The target is the Tlp homolog protein from Bacillota: MKNKPDDRTNNVDRIQHNITNNIKNINLAEEMIKKTDDEKTKKTLIEKNKRRKNSLNSMKAEIKDEAIDKKNGYQ

The starting antibody Fv, with each chain numbered sequentially: VH: QVQLQESGPGLVKPSETLSLTCTVSGFSISSSFWHWVRQAPGKGLEWLGVIFNGGSAAYNTPFTSRLTISVDTSKNQFSLKLSSVTAADTAVYYCAREDLFYLDHWGQGTLVTVSS VL: EIVLTQSPDFQSVTPKEKVTITCRASQSVGLLLHWYQQKPDQSPKLLIKHASTLQSGIPSRFSGSGSGTDFTLTINSLEAEDAATYYCQQDKRSSSTFGQGTKLEIK

Here is the predicted structure of the unmutated complex.
């Protein structure tokens, strides 16, 4: 119902929250990787962290687009 | 092994454009985000900006009118142009690779002096 | 803009001592706070990423803590080679800043 351009600040805050959660999950998995002796478990955690890292890069690119929109509006 | 190396003129006259290139080896430039950071003699680190995979950039606010960061994927390079320089732009300029919001690889830095 | 304020600006320290450096952000940066070491005439070197995660190859005497606005870098037993300038850096909203730096010298 509401398609407000001014809600971009909320979108940025939502993405930032997701970034923080993904970083926590990456760091937790890295600690588990260091502690485990099971190679199958290590491999699974490494692959999950690869997907999380790719998602973080996408989230950062999305936040950059929001920041660029604010800059372009100011001339 | 990832290596970054800054290149460009070490002396630039006031009011001219400072132009630097960072050459990246051992890693595809399109697979990461790339930063410029500078350090005036005896001073701290100052972030200049970042360029993203698609070629768009974000800049530190004081530089938005003078600074352009660009990428040339065919040469695996990204570049900095800073127009209308003054003595206050004298600094060591670093390029750096971002991994997950932190800068894990840095160039050796190149001193650029702005002087008549 | 998010301002990072480090304390102290300068500290003269004795080997084997515990050293604490703080970084305060003007608004929350979550975990997006990183610590760098810079020795004279060298490039900065990443020490701590995401507030508390030690970078590979960094000695375990270095640790980081904090989240949100208040962050700490700790060197548990200072070595002579730790004499350097230390910077915190945030990267929230793809708009980064550095703290002003903390210079550590050996007594």
């Amino acid at each position: 119902m509401k398609n407000k351009p001014d809600d971009r600040t909320n979108n940025v805050d939502r993405i930032q929250h997701n970034i923080t959660n993904n970083i926590k999950n990456i760091n937790l998995a890295e600690e588990m990787i260091k502690k485990t002796d099971d190679e199958k478990t290590k491999k699974t955690l490494i692959e999950k962290n690869k997907r999380r890292k790719n998602s973080l890069n996408s989230m950062k690119a999305e936040i950059k687009d929001e920041a660029i929109d604010k800059k372009n509006g100011y001339q | 092994q990832v290596q970054l190396q800054e290149s460009g003129p070490g002396l630039v006259k006031p009011s001219e454009t400072l132009s630097l290139t960072c050459t990246v080896s051992g890693f595809s430039i399109s697979s990461s985000f790339w930063h410029w950071v500078r350090q005036a003699p005896g001073k701290g680190l100052e972030w200049l900006g970042v360029i993203f995979n698609g070629g768009s950039a974000a800049y530190n606010t004081p530089f938005t009118s003078r600074l352009t960061i660009s990428v040339d994927t065919s040469k695996n390079q990204f570049s900095l142009k800073l127009s209308s320089v003054t003595a206050a732009d004298t600094a060591v300029y670093y390029c750096a690779r971002e991994d997950l919001f932190y800068l894990d690889h840095w160039g050796q830095g190149t001193l650029v002096t702005v002087s008549s | 803009e998010i301002v990072l304020t480090q304390s102290p600006d300068f500290q003269s320290v004795t080997p084997k001592e515990k050293v604490t450096i703080t970084c305060r952000a003007s608004q929350s940066v979550g975990l997006l706070l990183h610590w760098y070491q810079q020795k004279p005439d060298q490039s900065p070197k990443l020490l701590i990423k995401h507030a508390s995660t030690l970078q590979s190859g960094i000695p375990s005497r270095f640790s980081g803590s904090g989240s949100g606005t208040d962050f700490t870098l700790t060197i548990n037993s200072l070595e002579a080679e730790d004499a350097a300038t230390y910077y915190c850096q945030q990267d929230k909203r793809s708009s980064s800043t550095f703290g002003q730096g903390t210079k550590l010298e050996i007594k």

All structures and binding outcomes described here are computed, and none has been measured.

The first variant has aspartate in place of heavy-chain Phe52 and glutamate in place of heavy-chain Ala58. With these mutations, the target is predicted to find the antibody a looser partner. Phe52 lies against target Lys60 and Lys64, while Ala58 has no steady contact. The variant cannot be placed reliably on the target. Acids might seem to suit lysines, but a ring covering their hydrocarbon stems may be worth more here. The starting design remains the baseline.

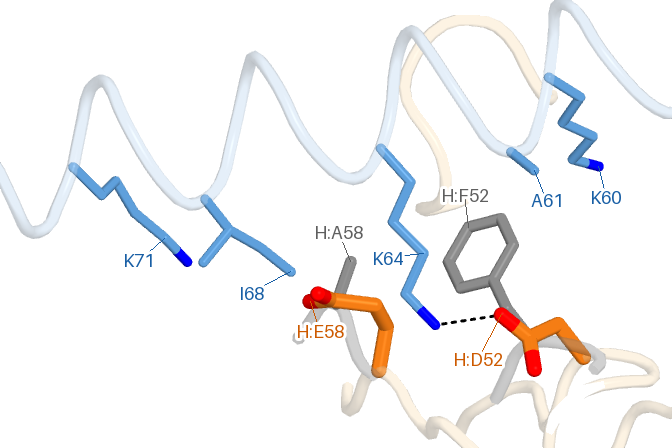
Aspartate in place of heavy-chain Phe52 and glutamate in place of Ala58 near target Lys60 and Lys64, with old side chains gray, new ones orange and target residues blue. Throughout, dashed lines are the polar contacts of just the one model drawn; only those that persist from model to model count as bonds in the text.

A variant with methionine in place of heavy-chain Leu100, histidine in place of light-chain Gly30 and phenylalanine in place of light-chain Arg93 is a stronger predicted binder than the baseline. Met100 keeps leucine's contacts with target Lys53 and Leu56 and also reaches Ile26. His30 meets target Gln16, from which light-chain Lys92 recedes. Phe93 retains target Val12 and Ile63, adds Ala67 and removes a positive charge near Lys70. Wider packing and less repulsion may both contribute, and all three mutations enter the baseline.

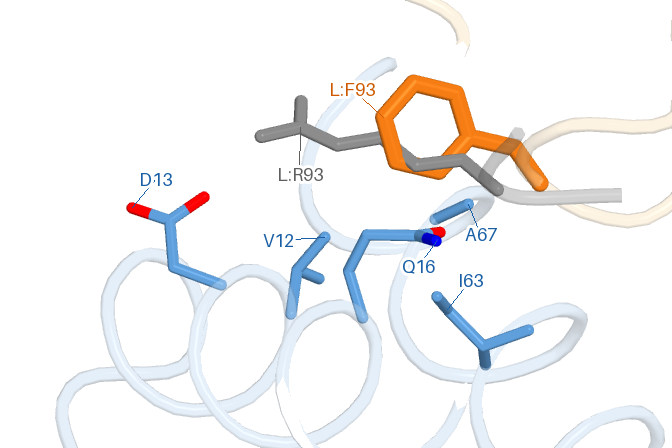
Phenylalanine in place of light-chain Arg93, with target Val12, Ile63 and Ala67.

With tyrosine in place of heavy-chain Phe52 and, in the light chain, asparagine in place of Asp91, tyrosine in place of Phe93 and glycine in place of Ser94, the target is predicted to be engaged less well than by the baseline. Both tyrosines preserve the phenylalanine contacts. However, Asn91 reduces a salt bridge with target Lys60 to a hydrogen bond, and Gly94 loses serine's hydrogen bond to the Lys60 backbone and only grazes target Lys64. A weaker hold on these lysines is the likely cost.

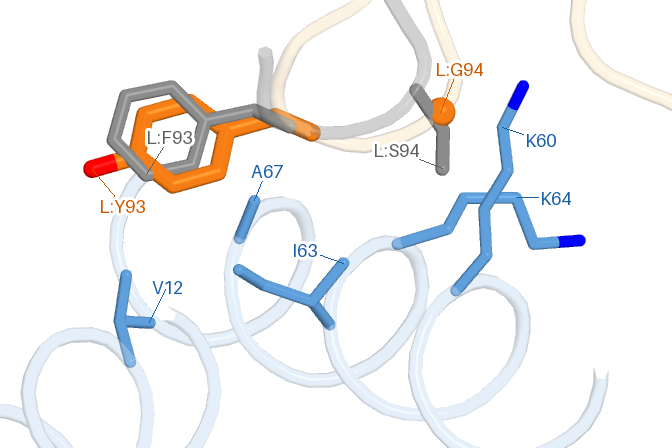
Tyrosine in place of light-chain Phe93 and glycine in place of Ser94, with target Lys60, Ile63 and Lys64.

The next variant has leucine in place of heavy-chain Phe33, arginine in place of heavy-chain Ser56, serine in place of light-chain Thr53 and asparagine in place of light-chain Asp91. Against the target, it is predicted to perform worse than the baseline. Arg56 gains salt bridges to target Asp65 and Asp69, and Ser53 hydrogen-bonds to target Asn27. Yet Leu33 loses target Asn57, and Asn91 trades the bridge to target Lys60 for a hydrogen bond to Lys64. Gains at the edge apparently fail to offset losses at the center.

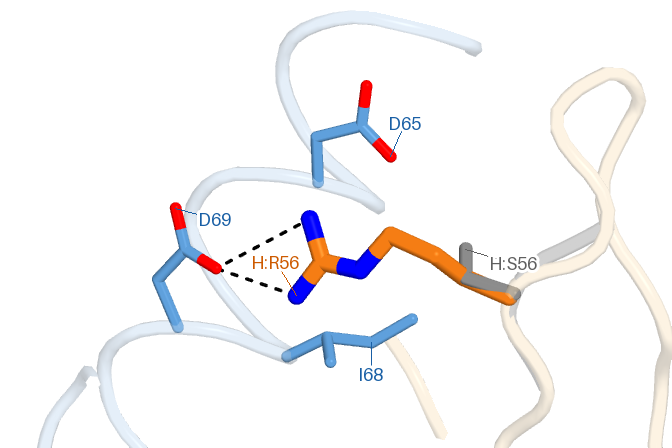
Arginine in place of heavy-chain Ser56 near target Asp65, Ile68 and Asp69, with the old binder laid onto the new pose.

If glycine is put in place of both light-chain His30 and Leu32, the target is expected to find the antibody a far looser partner. His30 rests on target Gln16, and Leu32 brushes target Gln16, Ile19 and Ile23. Without them, no dependable binding mode emerges. The glycines may both uncover this surface and make the loop too flexible.

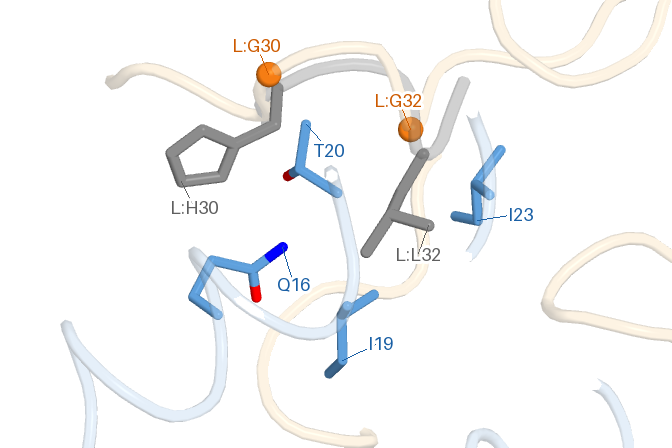
Glycine in place of light-chain His30 and Leu32, with target Gln16, Ile19 and Ile23.

Another variant carries, in the heavy chain, leucine in place of Phe52, glutamine in place of Glu98 and valine in place of Phe101, plus glycine in place of light-chain His30. It is a much weaker predicted binder, and its placement is uncertain. In the baseline, Glu98 forms a salt bridge with target Lys60, and Phe101 spans target Ile19, Ile23, Leu56 and Lys60. Glutamine lacks the charge and valine the reach, so the middle of the interface probably suffers.

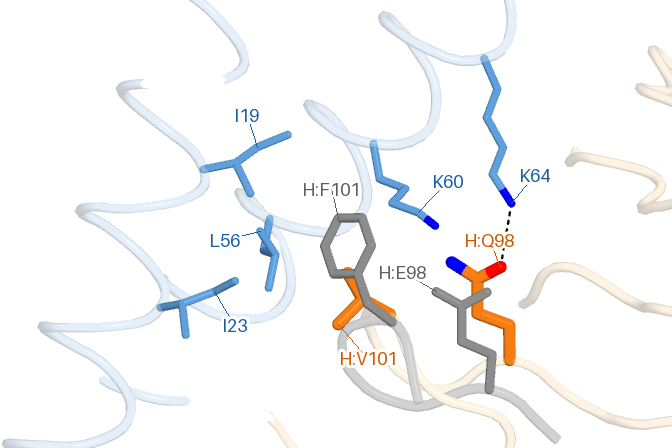
Valine in place of heavy-chain Phe101 and glutamine in place of Glu98, with target Ile19, Ile23, Leu56 and Lys60.

With glutamate in place of heavy-chain Phe52, arginine in place of light-chain Lys92 and methionine in place of light-chain Phe93, modelled engagement of the target is far worse than by the baseline. No reliable complex is available to explain it. Lys92 only skims target Gln16, and methionine keeps position 93 hydrophobic, so suspicion falls on again exchanging the Phe52 ring, which covers target Lys60, Ala61 and Lys64, for an acid.

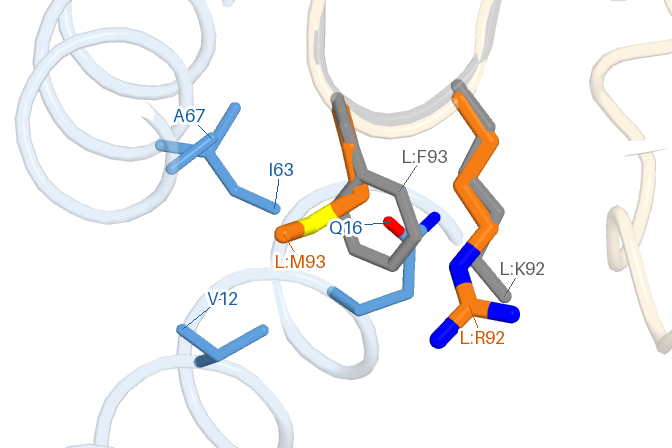
Methionine in place of light-chain Phe93 and arginine in place of Lys92, with target Val12, Gln16 and Ile63.

A further variant has leucine in place of heavy-chain Met100 and, in the light chain, glycine in place of His30, asparagine in place of Lys92 and leucine in place of Phe93. It is predicted to perform far worse than the baseline, and its contacts cannot be assigned. The reversions remove the side chains that reached target Ile26 and Gln16, while Leu93 offers less surface to target Val12, Ile63 and Ala67. These losses may compound.

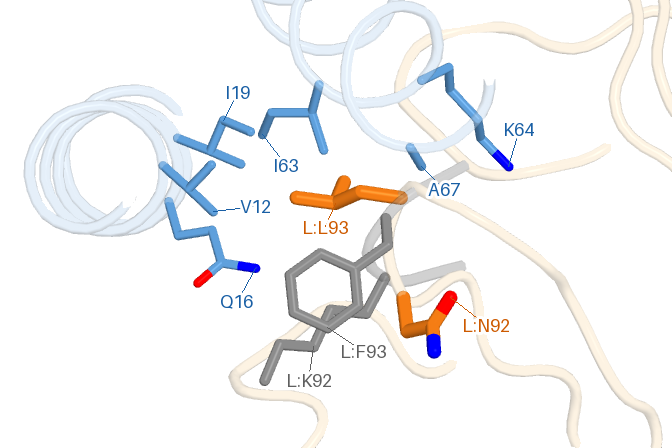
Leucine in place of light-chain Phe93 and asparagine in place of Lys92, with target Val12, Gln16 and Ile63.

Given tryptophan in place of heavy-chain Phe52, glutamine in place of heavy-chain Glu98 and isoleucine in place of light-chain Phe93, the antibody is predicted to be a much looser partner for the target. Its position is again unresolved. Neutralizing Glu98 forfeits a salt bridge to target Lys60, although the bulkier tryptophan or the branched isoleucine could also fit poorly where phenylalanine sat.

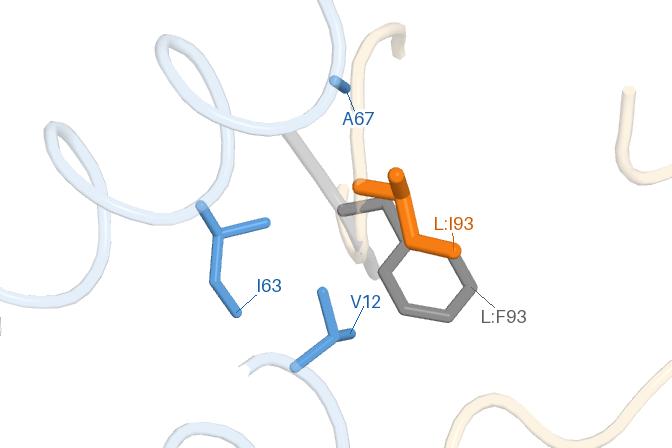
Isoleucine in place of light-chain Phe93, with target Val12, Ile63 and Ala67.

The variant with lysine in place of heavy-chain Ala58, glutamate in place of heavy-chain Asp99, arginine in place of light-chain Leu32 and aspartate in place of light-chain Lys92 is a stronger predicted binder. Lys58 keeps alanine's contact with target Lys64, reaches Ile68 and forms a salt bridge with Asp65. Glu99 bridges to target Lys53, where the shorter aspartate had no steady contact. Arg32 hydrogen-bonds to target Gln16 and Asp92 pairs with target Lys71, both replacing glancing contacts. Nearby, light-chain Phe93 shifts from target Val12 to Gln16 and Ile19, and light-chain Ser94 loses its bond to the target backbone. Better charge matching plausibly explains the gain, and all four mutations join the baseline.

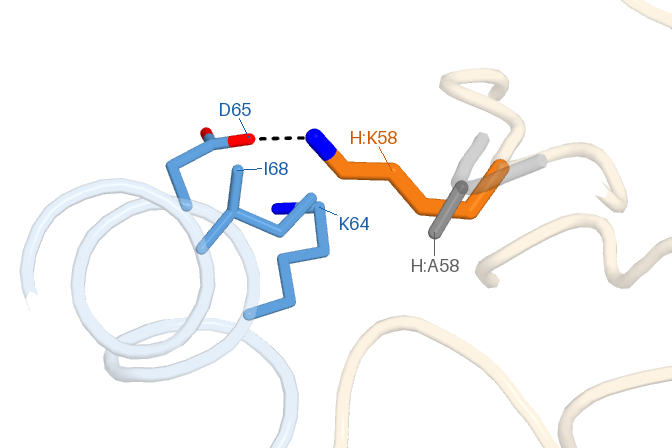
Lysine in place of heavy-chain Ala58, with target Lys64, Asp65 and Ile68.

With leucine in place of heavy-chain Lys58, glycine in place of light-chain Arg32 and proline in place of light-chain Ser95, the target is predicted to be engaged far worse than by the baseline. No trustworthy structure results. Leucine cannot pair with target Asp65, and glycine has no side chain to bond with target Gln16. Ser95 makes no steady contact, but proline could distort its loop.

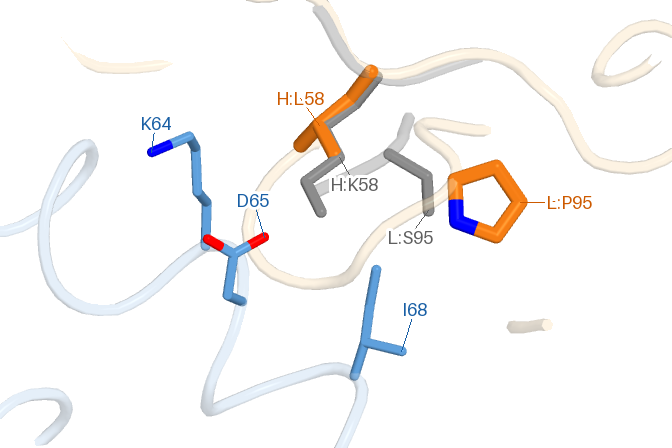
Leucine in place of heavy-chain Lys58 and proline in place of light-chain Ser95, laid onto the baseline pose with target Lys64, Asp65 and Ile68.

Against the target, a variant with glutamine in place of heavy-chain Glu98, arginine in place of light-chain Phe93 and glutamate in place of light-chain Ser94 is computed to perform far worse than the baseline. Like the other Gln98 variants, it has no well-defined binding mode, consistent with a need for the bridge to target Lys60. It also removes the ring lying on target Gln16, Ile19 and Ile63 and enlarges the residue beside target Lys64, so the causes cannot be separated.

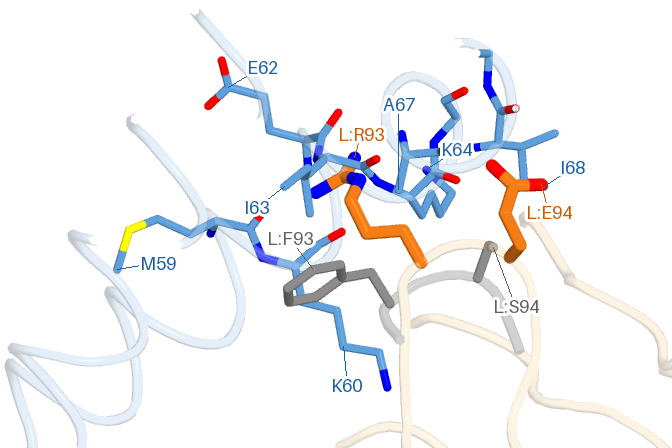
Arginine in place of light-chain Phe93 and glutamate in place of Ser94, laid onto the baseline pose with target Lys60, Ile63 and Lys64.

If serine in place of heavy-chain Tyr102 and isoleucine in place of light-chain Leu31 are introduced, the target is predicted to find the antibody a tighter partner. Direct contacts do not explain this: neither residue at position 102 steadily touches the target, and Ile31 meets target Thr20, Ile23 and Lys24 as leucine did. A small repositioning may be responsible, since heavy-chain Ser56 gains a hydrogen bond to target Lys64 and heavy-chain Met100 reaches target Ile23, although light-chain His30 loses a bond to target Thr20. Both mutations are carried forward.

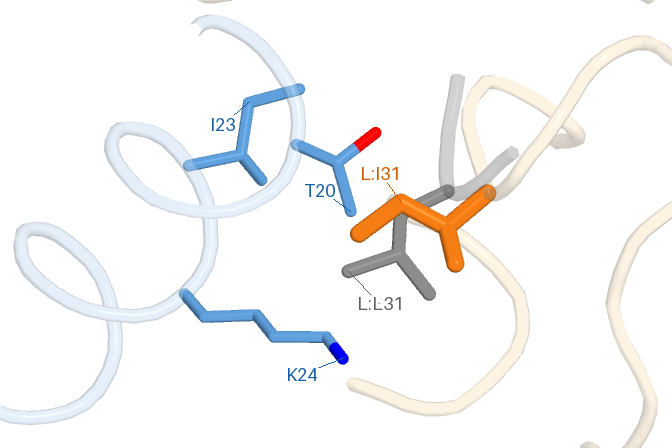
Isoleucine in place of light-chain Leu31, with target Thr20, Ile23 and Lys24.

A variant of this baseline with leucine in place of heavy-chain Met100 and glutamate in place of light-chain Phe93 is a far weaker predicted binder. Leu100 loses target Ile23 and Leu56, and Glu93 keeps target Ile63 but loses Gln16 and Ile19. The bridge from heavy-chain Lys58 to target Asp65 also disappears. Thinner packing and a charge against a hydrophobic patch probably both hurt.

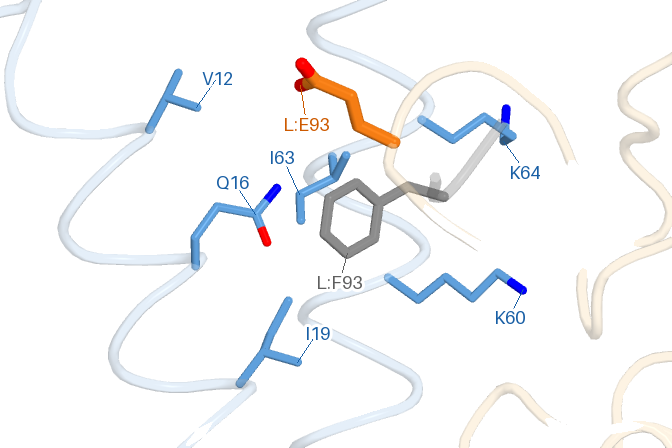
Glutamate in place of light-chain Phe93, with target Gln16, Ile19 and Ile63.

With tyrosine in place of heavy-chain Lys58, leucine in place of heavy-chain Met100 and glycine in place of light-chain His30, predicted engagement falls far below the baseline. Tyr58 lies against target Ile68 and Lys71, giving up Lys64 and the Asp65 salt bridge. Leu100 loses target Ile23. Target Gln16 loses both its packing with His30 and its hydrogen bond from light-chain Arg32, suggesting damage spread across the interface.

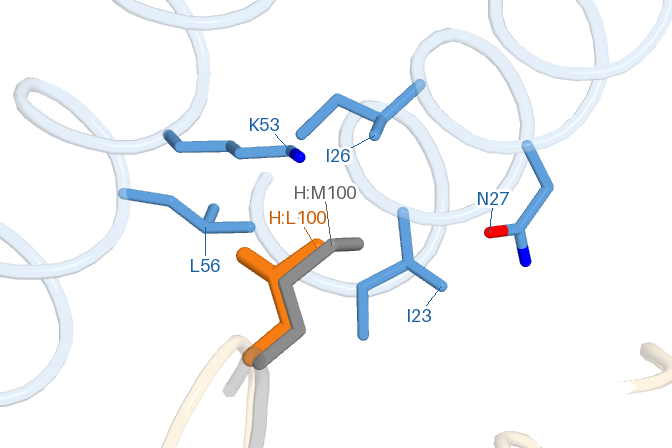
Leucine in place of heavy-chain Met100, with target Ile23, Ile26, Lys53 and Leu56.

The variant with leucine in place of light-chain Thr53 and methionine in place of light-chain Phe93 is predicted to perform about on par with the baseline. Leu53 still touches target Asn27 but loses the hydrogen bond. Met93 keeps target Ile19 and Ile63 and exchanges Gln16 for Lys60. A flexible hydrophobic side chain thus seems able to stand in for the ring in this setting. Neither mutation is retained.

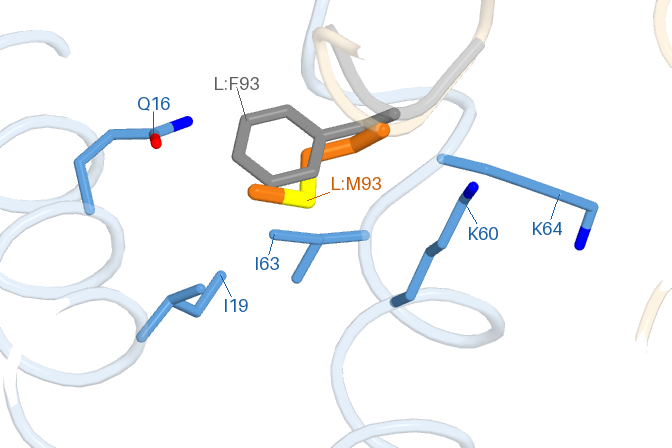
Methionine in place of light-chain Phe93, with target Ile19, Lys60 and Ile63.

The best design overall is the baseline that acquired heavy-chain Ser102 and light-chain Ile31: VH: QVQLQESGPGLVKPSETLSLTCTVSGFSISSSFWHWVRQAPGKGLEWLGVIFNGGSAKYNTPFTSRLTISVDTSKNQFSLKLSSVTAADTAVYYCAREEMFSLDHWGQGTLVTVSS VL: EIVLTQSPDFQSVTPKEKVTITCRASQSVHIRLHWYQQKPDQSPKLLIKHASTLQSGIPSRFSGSGSGTDFTLTINSLEAEDAATYYCQQDDFSSSTFGQGTKLEIK

It also carries heavy-chain Lys58, Glu99 and Met100 and light-chain His30, Arg32, Asp92 and Phe93. It is predicted to bind far better than the starting design, and its interface is modelled with confidence.

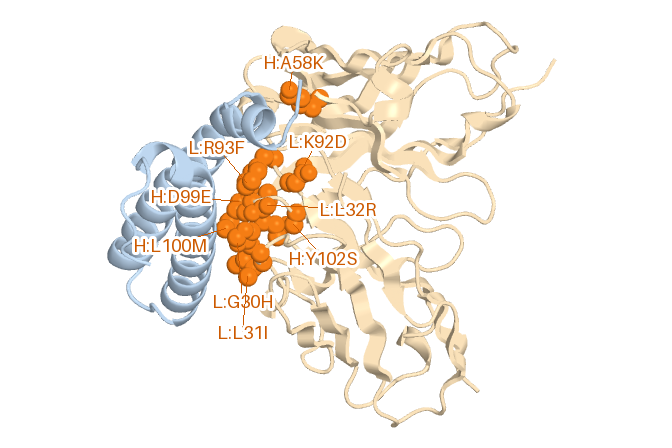
The final complex, with the target pale blue, the binder pale orange and side chains that differ from the start as orange spheres.

The predictions favor a binder that covers the hydrophobic face of the target's helices and matches the charges around it, though no mutation was tested alone. Target Ile19, Ile23, Ile26, Leu56 and Ile63 are best served by large nonpolar side chains: heavy-chain Met100 and Phe101, light-chain Ile31, and phenylalanine or possibly methionine at light-chain position 93. Target Lys60 favors the acids heavy-chain Glu98 and light-chain Asp91, flanked by the rings of heavy-chain Phe33 and Phe52. At the rim, long charged side chains, heavy-chain Lys58 and Glu99, reach target Asp65 and Lys53. Polar light-chain His30 and Arg32 suit target Gln16, and the small heavy-chain Ser56 and light-chain Ser94 suit target Lys64.

The predictions disfavor variants that neutralize either acid at target Lys60, put an acid in place of heavy-chain Phe52, charge light-chain position 93, return heavy-chain Met100 to leucine or trim contacting light-chain residues to glycine.